Nanobody variants against a Bacillaceae DUF1878 family protein

The target was a DUF1878 family protein from Bacillaceae, or possibly one domain of it. Its modelled binding site centred on the end of a helix, the following loop and the start of the next helix.

Target sequence: MDSLEKRLATLEYYHTLMLQMIEPNRFPFYHLVMERGLTREEIEELYAICDELTYLHEEQKAQGLVIFTDLLTQFAGQLNEKLEIVETVQALSKQGLYKSLMNDFIALM

Starting nanobody (VHH) sequence: QLQLVESGGGLVQAGGSMRLSCAASRNIMQFRMGWHRQAPGKQRELVAKIYGTYIKYADSVKGRFTISRDNTKNTVYLQMNSLKVEDTAVYYCAALDLINFEWYWGQGTQVTVSS

The predicted pose of the binder on its target:
């Protein structure tokens, strides 16, 4: 086993120890993305999707819309395949990420 | 209920081209359509997906594969060019219902790329 593989195994073990030190329900989105193995780039892509939809959400609210089915279908159409739609929306909302948008999505579920 | 039937698979030489088709049993406008593949001993992976004008490819196939759809024929296509031995897999047509978030899968079609 080379030095790099040994270092990686040690870091993975430390990661397991650190996860045991936190409550699983405090950061449900972070827990979800780690469980499903999303990379940094995949997580950043998700944030970019949510950022764009948040912008549209604010525009639509200013126009008087109160039902956002079209935004939910855009979210579902673009979401990474490693993630399930309902579970991800719930995790983002519970962790307080994009909460206004995610709560309006939850109302459609 | 949505039924998906793949066709067009088979044996092809490396560097060659092949086109897969996926016929849906009804209108596909409410679905995100996609192609996934599973090589022996590997997990099923996304190849390409399409929803409206939104299209995404796996990095391993960018520039070589093209997904398209014909809503009047309820059909999704995967044009595969510059095929490599690593592209050998069972290819599945997949649909995600964007209203109820349920998945539907075809039975798969074998693509074998020989060197």

Residues were numbered sequentially along each chain, not by an antibody scheme. In the starting model, the binder's Arg32 (CDR1), Leu46 (framework) and Lys49 (CDR2) gathered around target Glu81. Also in CDR2, Tyr51 and Tyr54 lay along the target helix, and Lys56 formed a salt bridge with target Glu45. Leu96, Leu98 and Phe101 of CDR3 covered a largely nonpolar patch around target Ala76 and Ile85.

All structures and binding effects were computed, and they would have to be confirmed by experiment. Each candidate carried one binder mutation and was compared with its parent, the best design up to that point.

(1) With glutamine in place of Arg32, the predicted interaction was undermined. The arginine had rested against target Gly77, hydrogen-bonded to the backbone of Gly77 and Leu79, and formed a salt bridge with Glu81. The candidate could not be placed reliably on the target, but the shorter, neutral glutamine presumably could not serve both backbone and carboxylate.

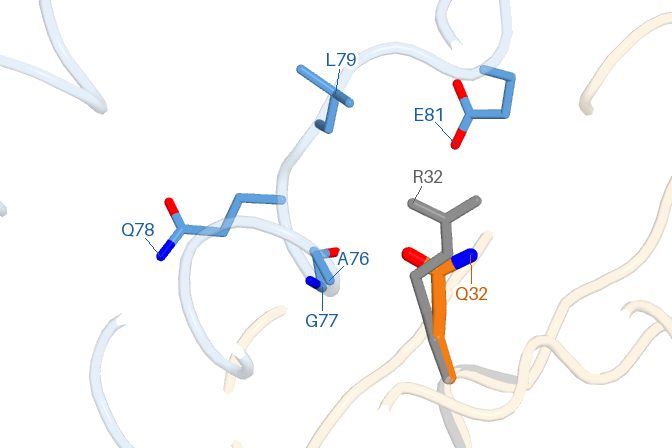
Binder Arg32 (gray) and its glutamine replacement (orange), overlaid on the parent's pose, with target Gly77, Leu79 and Glu81 among the residues in blue. Throughout, dashed lines are the polar contacts of just the one model drawn; the text follows the consensus of the predictions, so the two can differ.

(2) Serine in place of Leu98 seemed to hurt predicted binding. The leucine had covered Thr73, Ala76 and Gly77 on the target helix. No dependable model of the new complex emerged, although a small polar side chain would probably leave that surface uncovered.

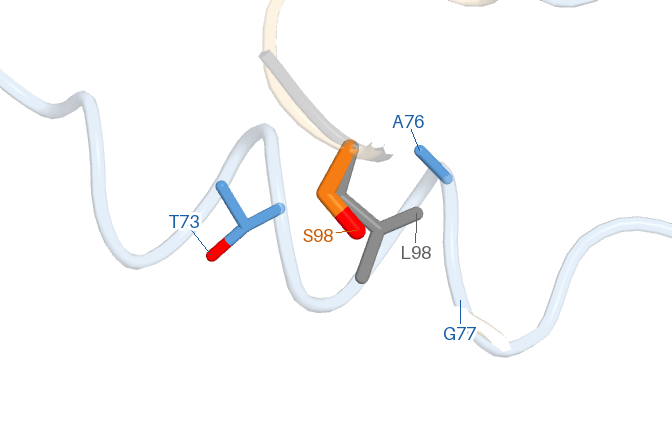
Serine in place of binder Leu98, overlaid on the parent's pose beside target Thr73, Ala76 and Gly77.

(3) The candidate carrying glutamine in place of Leu96 underperformed the parent in computed binding. Leu96 had made a hydrophobic contact with target Ile85. The glutamine's position was uncertain, but its amide was probably a poor partner for a hydrocarbon side chain.

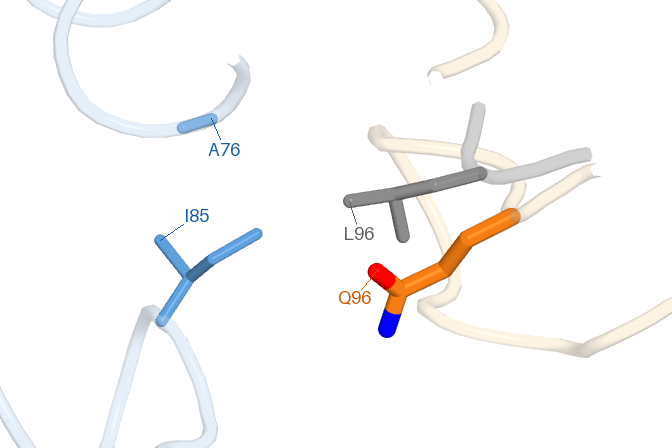
Glutamine in place of binder Leu96, with target Ala76 and Ile85.

(4) Leucine in place of Tyr54 appeared detrimental to predicted binding. The tyrosine had lain against target Gln78, whereas the candidate had no well-defined binding geometry. A shorter, branched side chain may have reached Gln78 less easily.

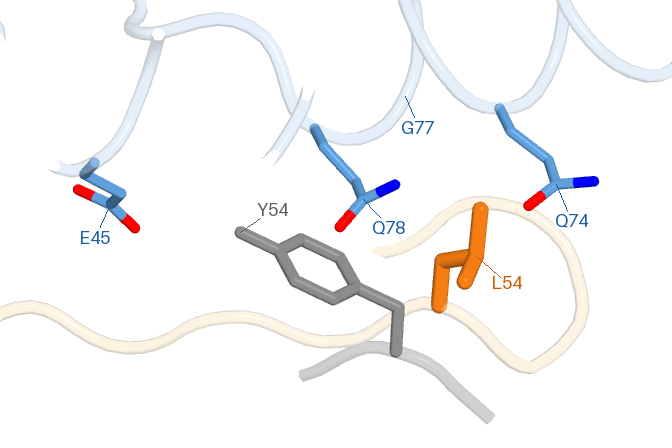
Leucine in place of binder Tyr54, with target Glu45, Gln74, Gly77 and Gln78.

(5) When asparagine in place of Tyr54 was set against the parent, the predicted advantage went to the parent. The model left open whether anything replaced the tyrosine's contact with target Gln78. Asparagine and leucine differ in polarity but are similar in length, which suggested inadequate reach as a shared cause.

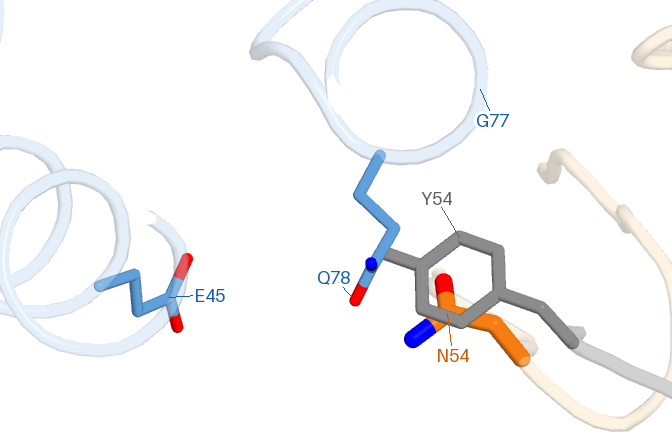
Asparagine in place of binder Tyr54, with target Glu45, Gly77 and Gln78.

(6) The candidate with tyrosine in place of Leu96 was predicted to bind the target worse. It yielded no trustworthy arrangement to compare with the leucine's packing against target Ile85. Together with the glutamine result, this suggested that the position suited a compact, nonpolar side chain.

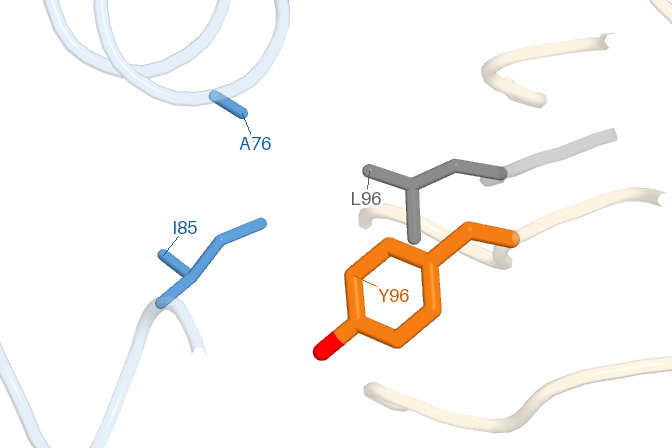
Tyrosine in place of binder Leu96, with target Ala76 and Ile85.

(7) With arginine in place of Trp103 in CDR3, the predicted interaction was reinforced. The tryptophan had made no consistent target contact, whereas the arginine formed a salt bridge with target Glu84 and a hydrogen bond to the backbone of Leu83. A long, positive side chain apparently suited this acidic loop well enough to outweigh a lost contact between binder Phe101 and target Met109. This candidate became the parent.

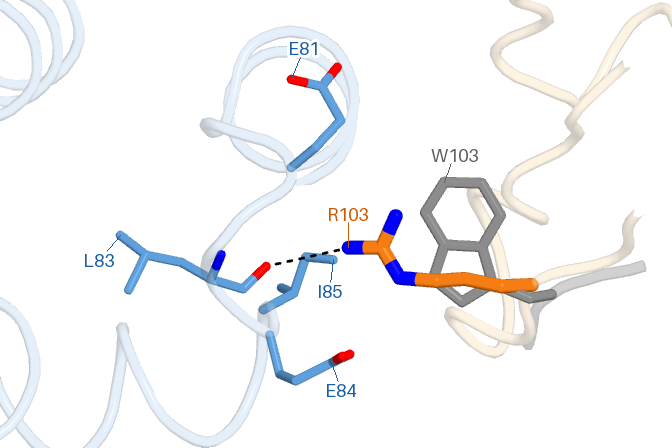
Arginine in place of binder Trp103, with target Glu81, Leu83, Glu84 and Ile85.

(8) Aspartate in place of Met29 in CDR1 seemed to help predicted binding. Neither residue engaged the target persistently, so the contacts did not explain the gain. Asp29 was carried forward alongside Arg103.

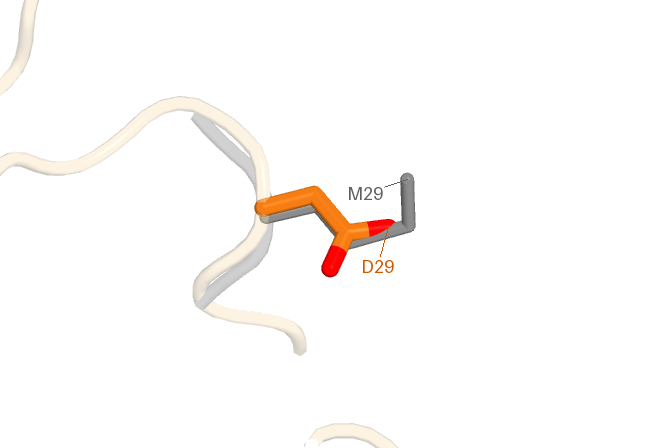
Aspartate in place of binder Met29, with no target residue near enough to be drawn.

(9) The candidate carrying glutamine in place of Lys49 outperformed the parent in computed binding. The lysine had hydrogen-bonded to the backbone of target Leu79 and formed a salt bridge with Glu81, while the glutamine only grazed those residues. Elsewhere in the binder, framework His36 gained a hydrogen bond to Glu81, Tyr51 gained packing against target Gln78, and Leu46 lost its contact with Glu81. The benefit may therefore have come from a rearrangement of the surrounding interface. Gln49 joined Asp29 and Arg103 in the parent.

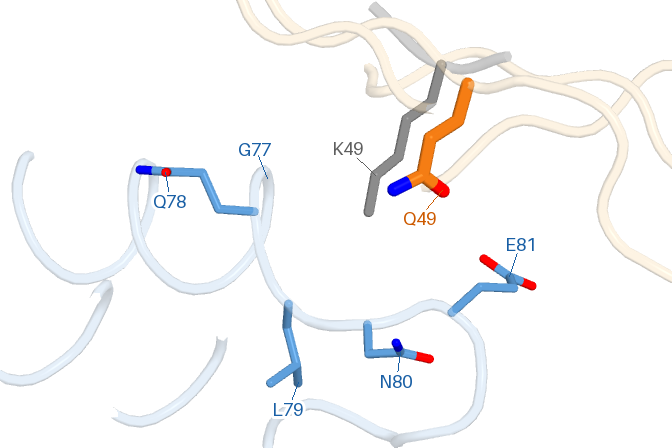
Glutamine in place of binder Lys49, with the target stretch from Gly77 to Glu81.

(10) Comparing lysine in place of Tyr54 with the parent gave a tie in predicted binding. Lysine preserved the packing against target Gln78, although the hydrogen bond from binder His36 to target Glu81 disappeared. Its long methylene chain plausibly stood in for the ring. The parent kept Tyr54.

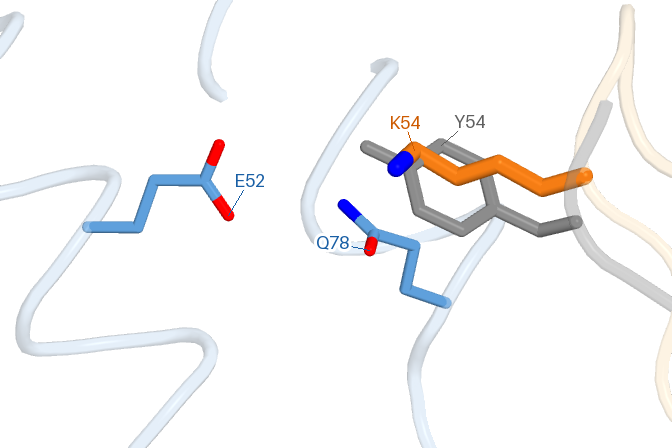
Lysine in place of binder Tyr54, with target Glu52 and Gln78.

(11) Glutamine in place of Arg32, now made in the updated parent, gave a candidate predicted to bind far worse. Arg32 had still linked the backbone of target Gly77 and Leu79 to Glu81, and without it the complex was poorly defined. The mutations carried forward had evidently not made this arginine dispensable.

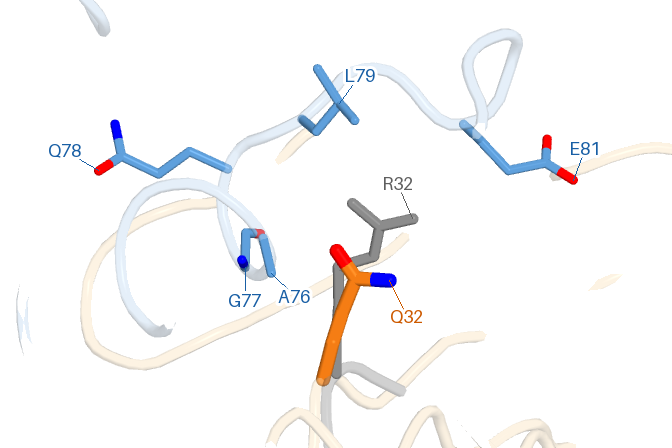
Glutamine in place of binder Arg32, with target Ala76, Gly77, Gln78, Leu79 and Glu81.

(12) With serine in place of Lys56, the modelled interaction was weakened. In this parent the lysine only brushed target Glu45 and Asn80, and serine retained just the marginal contact with Asn80. Binder Arg32 shifted a backbone hydrogen bond from target Gly77 to Ala76 and, along with binder Leu46, gained packing against Glu81. Binder Arg103 lost its hydrogen bond to target Leu83. The lysine may have helped orient the binder through attraction to Glu45.

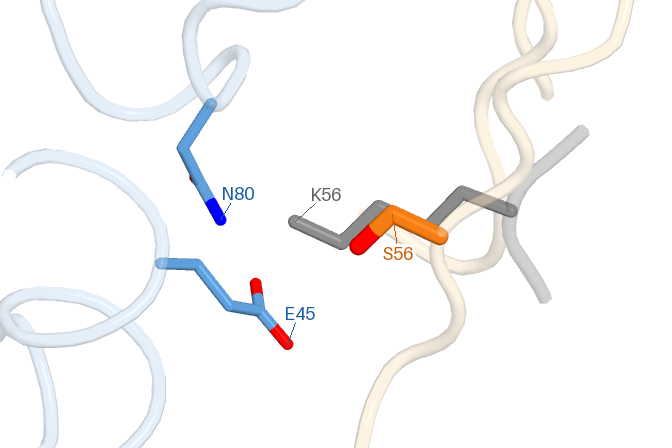
Serine in place of binder Lys56, with target Glu45 and Asn80.

(13) Arginine in place of Tyr51 seemed to hurt predicted binding severely. The parent's tyrosine spanned target Gln74, Gly77 and Gln78, whereas arginine touched only Gly77. Binder Tyr54 lost contact with Gln78 and binder Leu98 with Gly77, although binder Leu46 regained contact with target Glu81. The ring probably helped seat these neighbours against the helix.

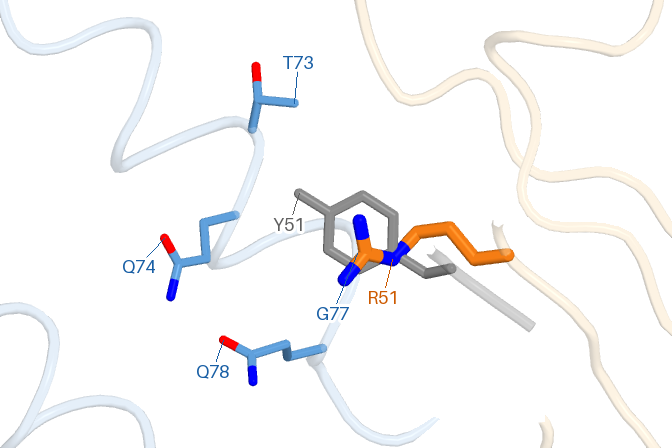
Arginine in place of binder Tyr51, with target Thr73, Gln74, Gly77 and Gln78.

(14) The candidate carrying glutamate in place of Tyr51 fell far short of the parent in computed binding. Its placement on the target was unresolved. Because glycine has no side chain, target Gly77 offered a flat surface suited to a ring, where a carboxylate would probably be costly to bury.

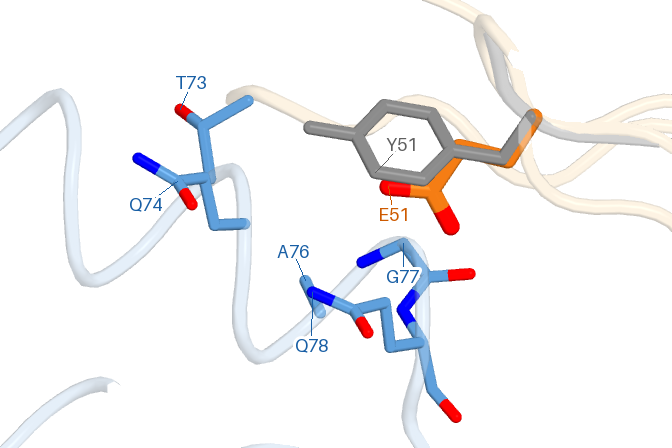
Glutamate in place of binder Tyr51, overlaid on the parent's pose near target Gln74, Gly77 and Gln78.

(15) Glutamine in place of Tyr51 appeared highly detrimental to predicted binding. It kept the contact with target Gly77 but not those with Gln74 and Gln78. Binder His36 also lost its hydrogen bond to target Glu81, and binder Leu98 its packing against Gly77. Since positive, negative and neutral replacements all fared badly, loss of the aromatic ring was a likelier cause than charge.

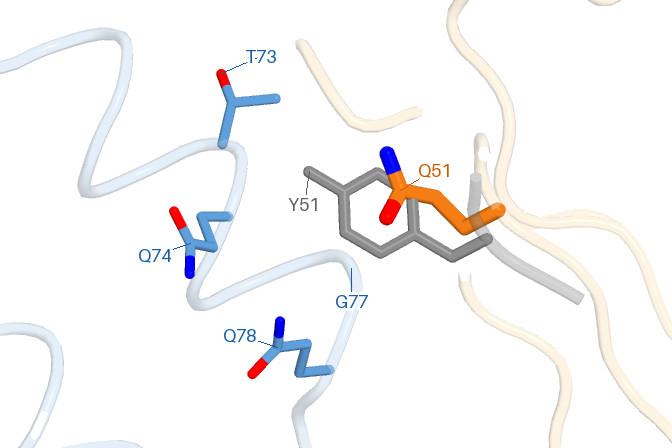
Glutamine in place of binder Tyr51, with target Thr73, Gln74, Gly77 and Gln78.

(16) Set against the parent, the candidate with phenylalanine in place of Tyr54 came out about level in predicted binding. Both rings lay against target Gln78, which implied that the tyrosine hydroxyl contributed little. The parent was retained.

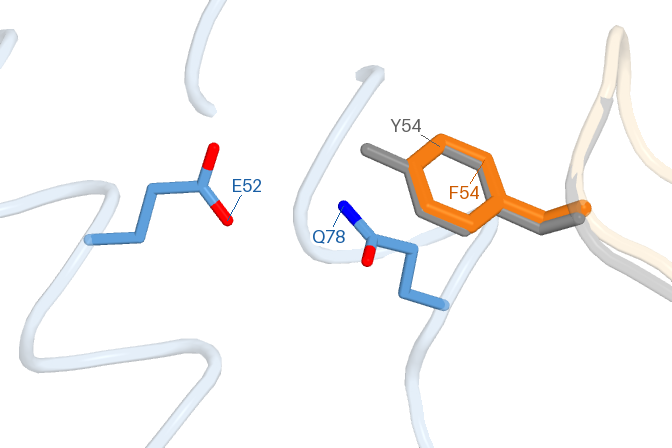
Phenylalanine in place of binder Tyr54, with target Glu52 and Gln78.

(17) The candidate with aspartate in place of Lys56 was predicted to bind the target much worse. The lysine had made only glancing contact with target Glu45 and Asn80, and the aspartate's contacts could not be established. Repulsion from Glu45 could explain why an acidic residue cost more than neutral serine had.

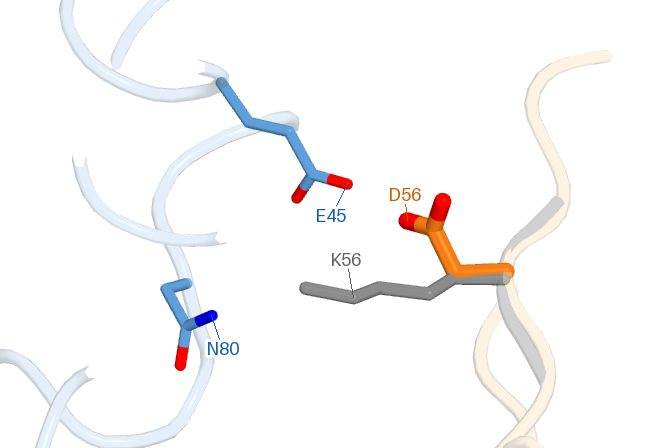
Aspartate in place of binder Lys56, overlaid on the parent's pose beside target Glu45 and Asn80.

(18) With tyrosine in place of Leu98, the predicted interaction was strongly undermined. Leucine had fitted against target Thr73, Ala76 and Gly77, while the candidate settled into no credible complex. Tyrosine may have been too bulky for a space that serine had been too small and polar to fill.

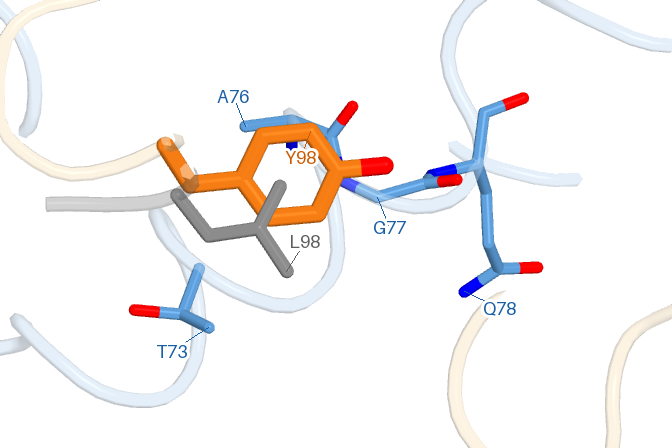
Tyrosine in place of binder Leu98, overlaid on the parent's pose beside target Thr73, Ala76, Gly77 and Gln78.

(19) Leucine in place of Phe101 seemed to hurt predicted binding greatly. In the parent, the ring contacted target Leu72, Ala76, Ile85, Val86 and, once again, Met109. The candidate could not be positioned with confidence, but leucine, although hydrophobic, probably lacked the breadth to span this patch.

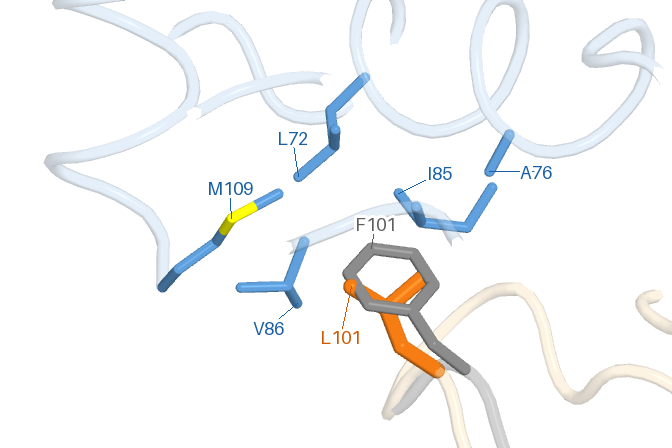
Leucine in place of binder Phe101, with target Leu72, Ala76, Ile85, Val86 and Met109.

The best design overall was candidate 9, which combined aspartate in place of Met29, glutamine in place of Lys49 and arginine in place of Trp103. It ranked far above the starting nanobody in predicted binding, and its interface was modelled with moderate confidence.

Final nanobody sequence: QLQLVESGGGLVQAGGSMRLSCAASRNIDQFRMGWHRQAPGKQRELVAQIYGTYIKYADSVKGRFTISRDNTKNTVYLQMNSLKVEDTAVYYCAALDLINFERYWGQGTQVTVSS

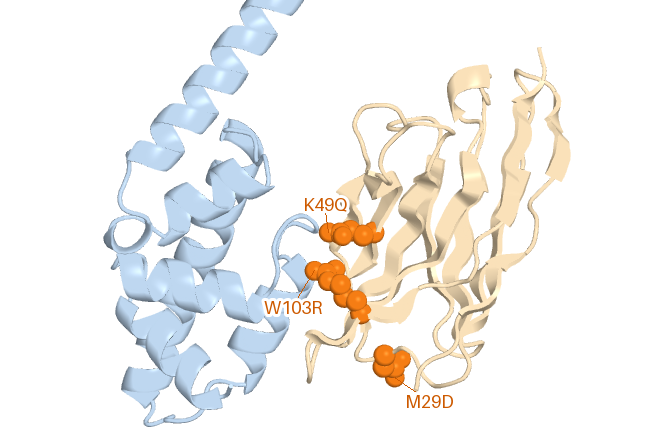
The whole final complex, with the target in pale blue, the binder in pale orange and the side chains that differ from the start as orange spheres.

The predictions favored a binder that met the target's acidic loop with positive charges and hydrogen-bond donors. Binder Arg32 engaged target Glu81 and the nearby backbone, and binder His36 also hydrogen-bonded to Glu81. In the final model, binder Arg103 paired with both Glu81 and Glu84 and bonded to the Leu83 backbone. More positive charge was not always preferred, however: glutamine outranked lysine at binder position 49, and aspartate outranked methionine at position 29 without any steady contact.

Along the target's helix and nonpolar patch, the predictions favored aromatic rings at binder positions 51 and 101 and leucines at 96 and 98. Position 54 accepted tyrosine, phenylalanine or lysine, each long enough to lie against target Gln78, and position 56 did best with lysine near target Glu45. The binder changes to avoid, on these predictions, were giving up Arg32, putting flexible polar residues at 51, shortening 54 or 101, exchanging either CDR3 leucine for a polar or bulkier residue, and removing or especially reversing the charge at 56.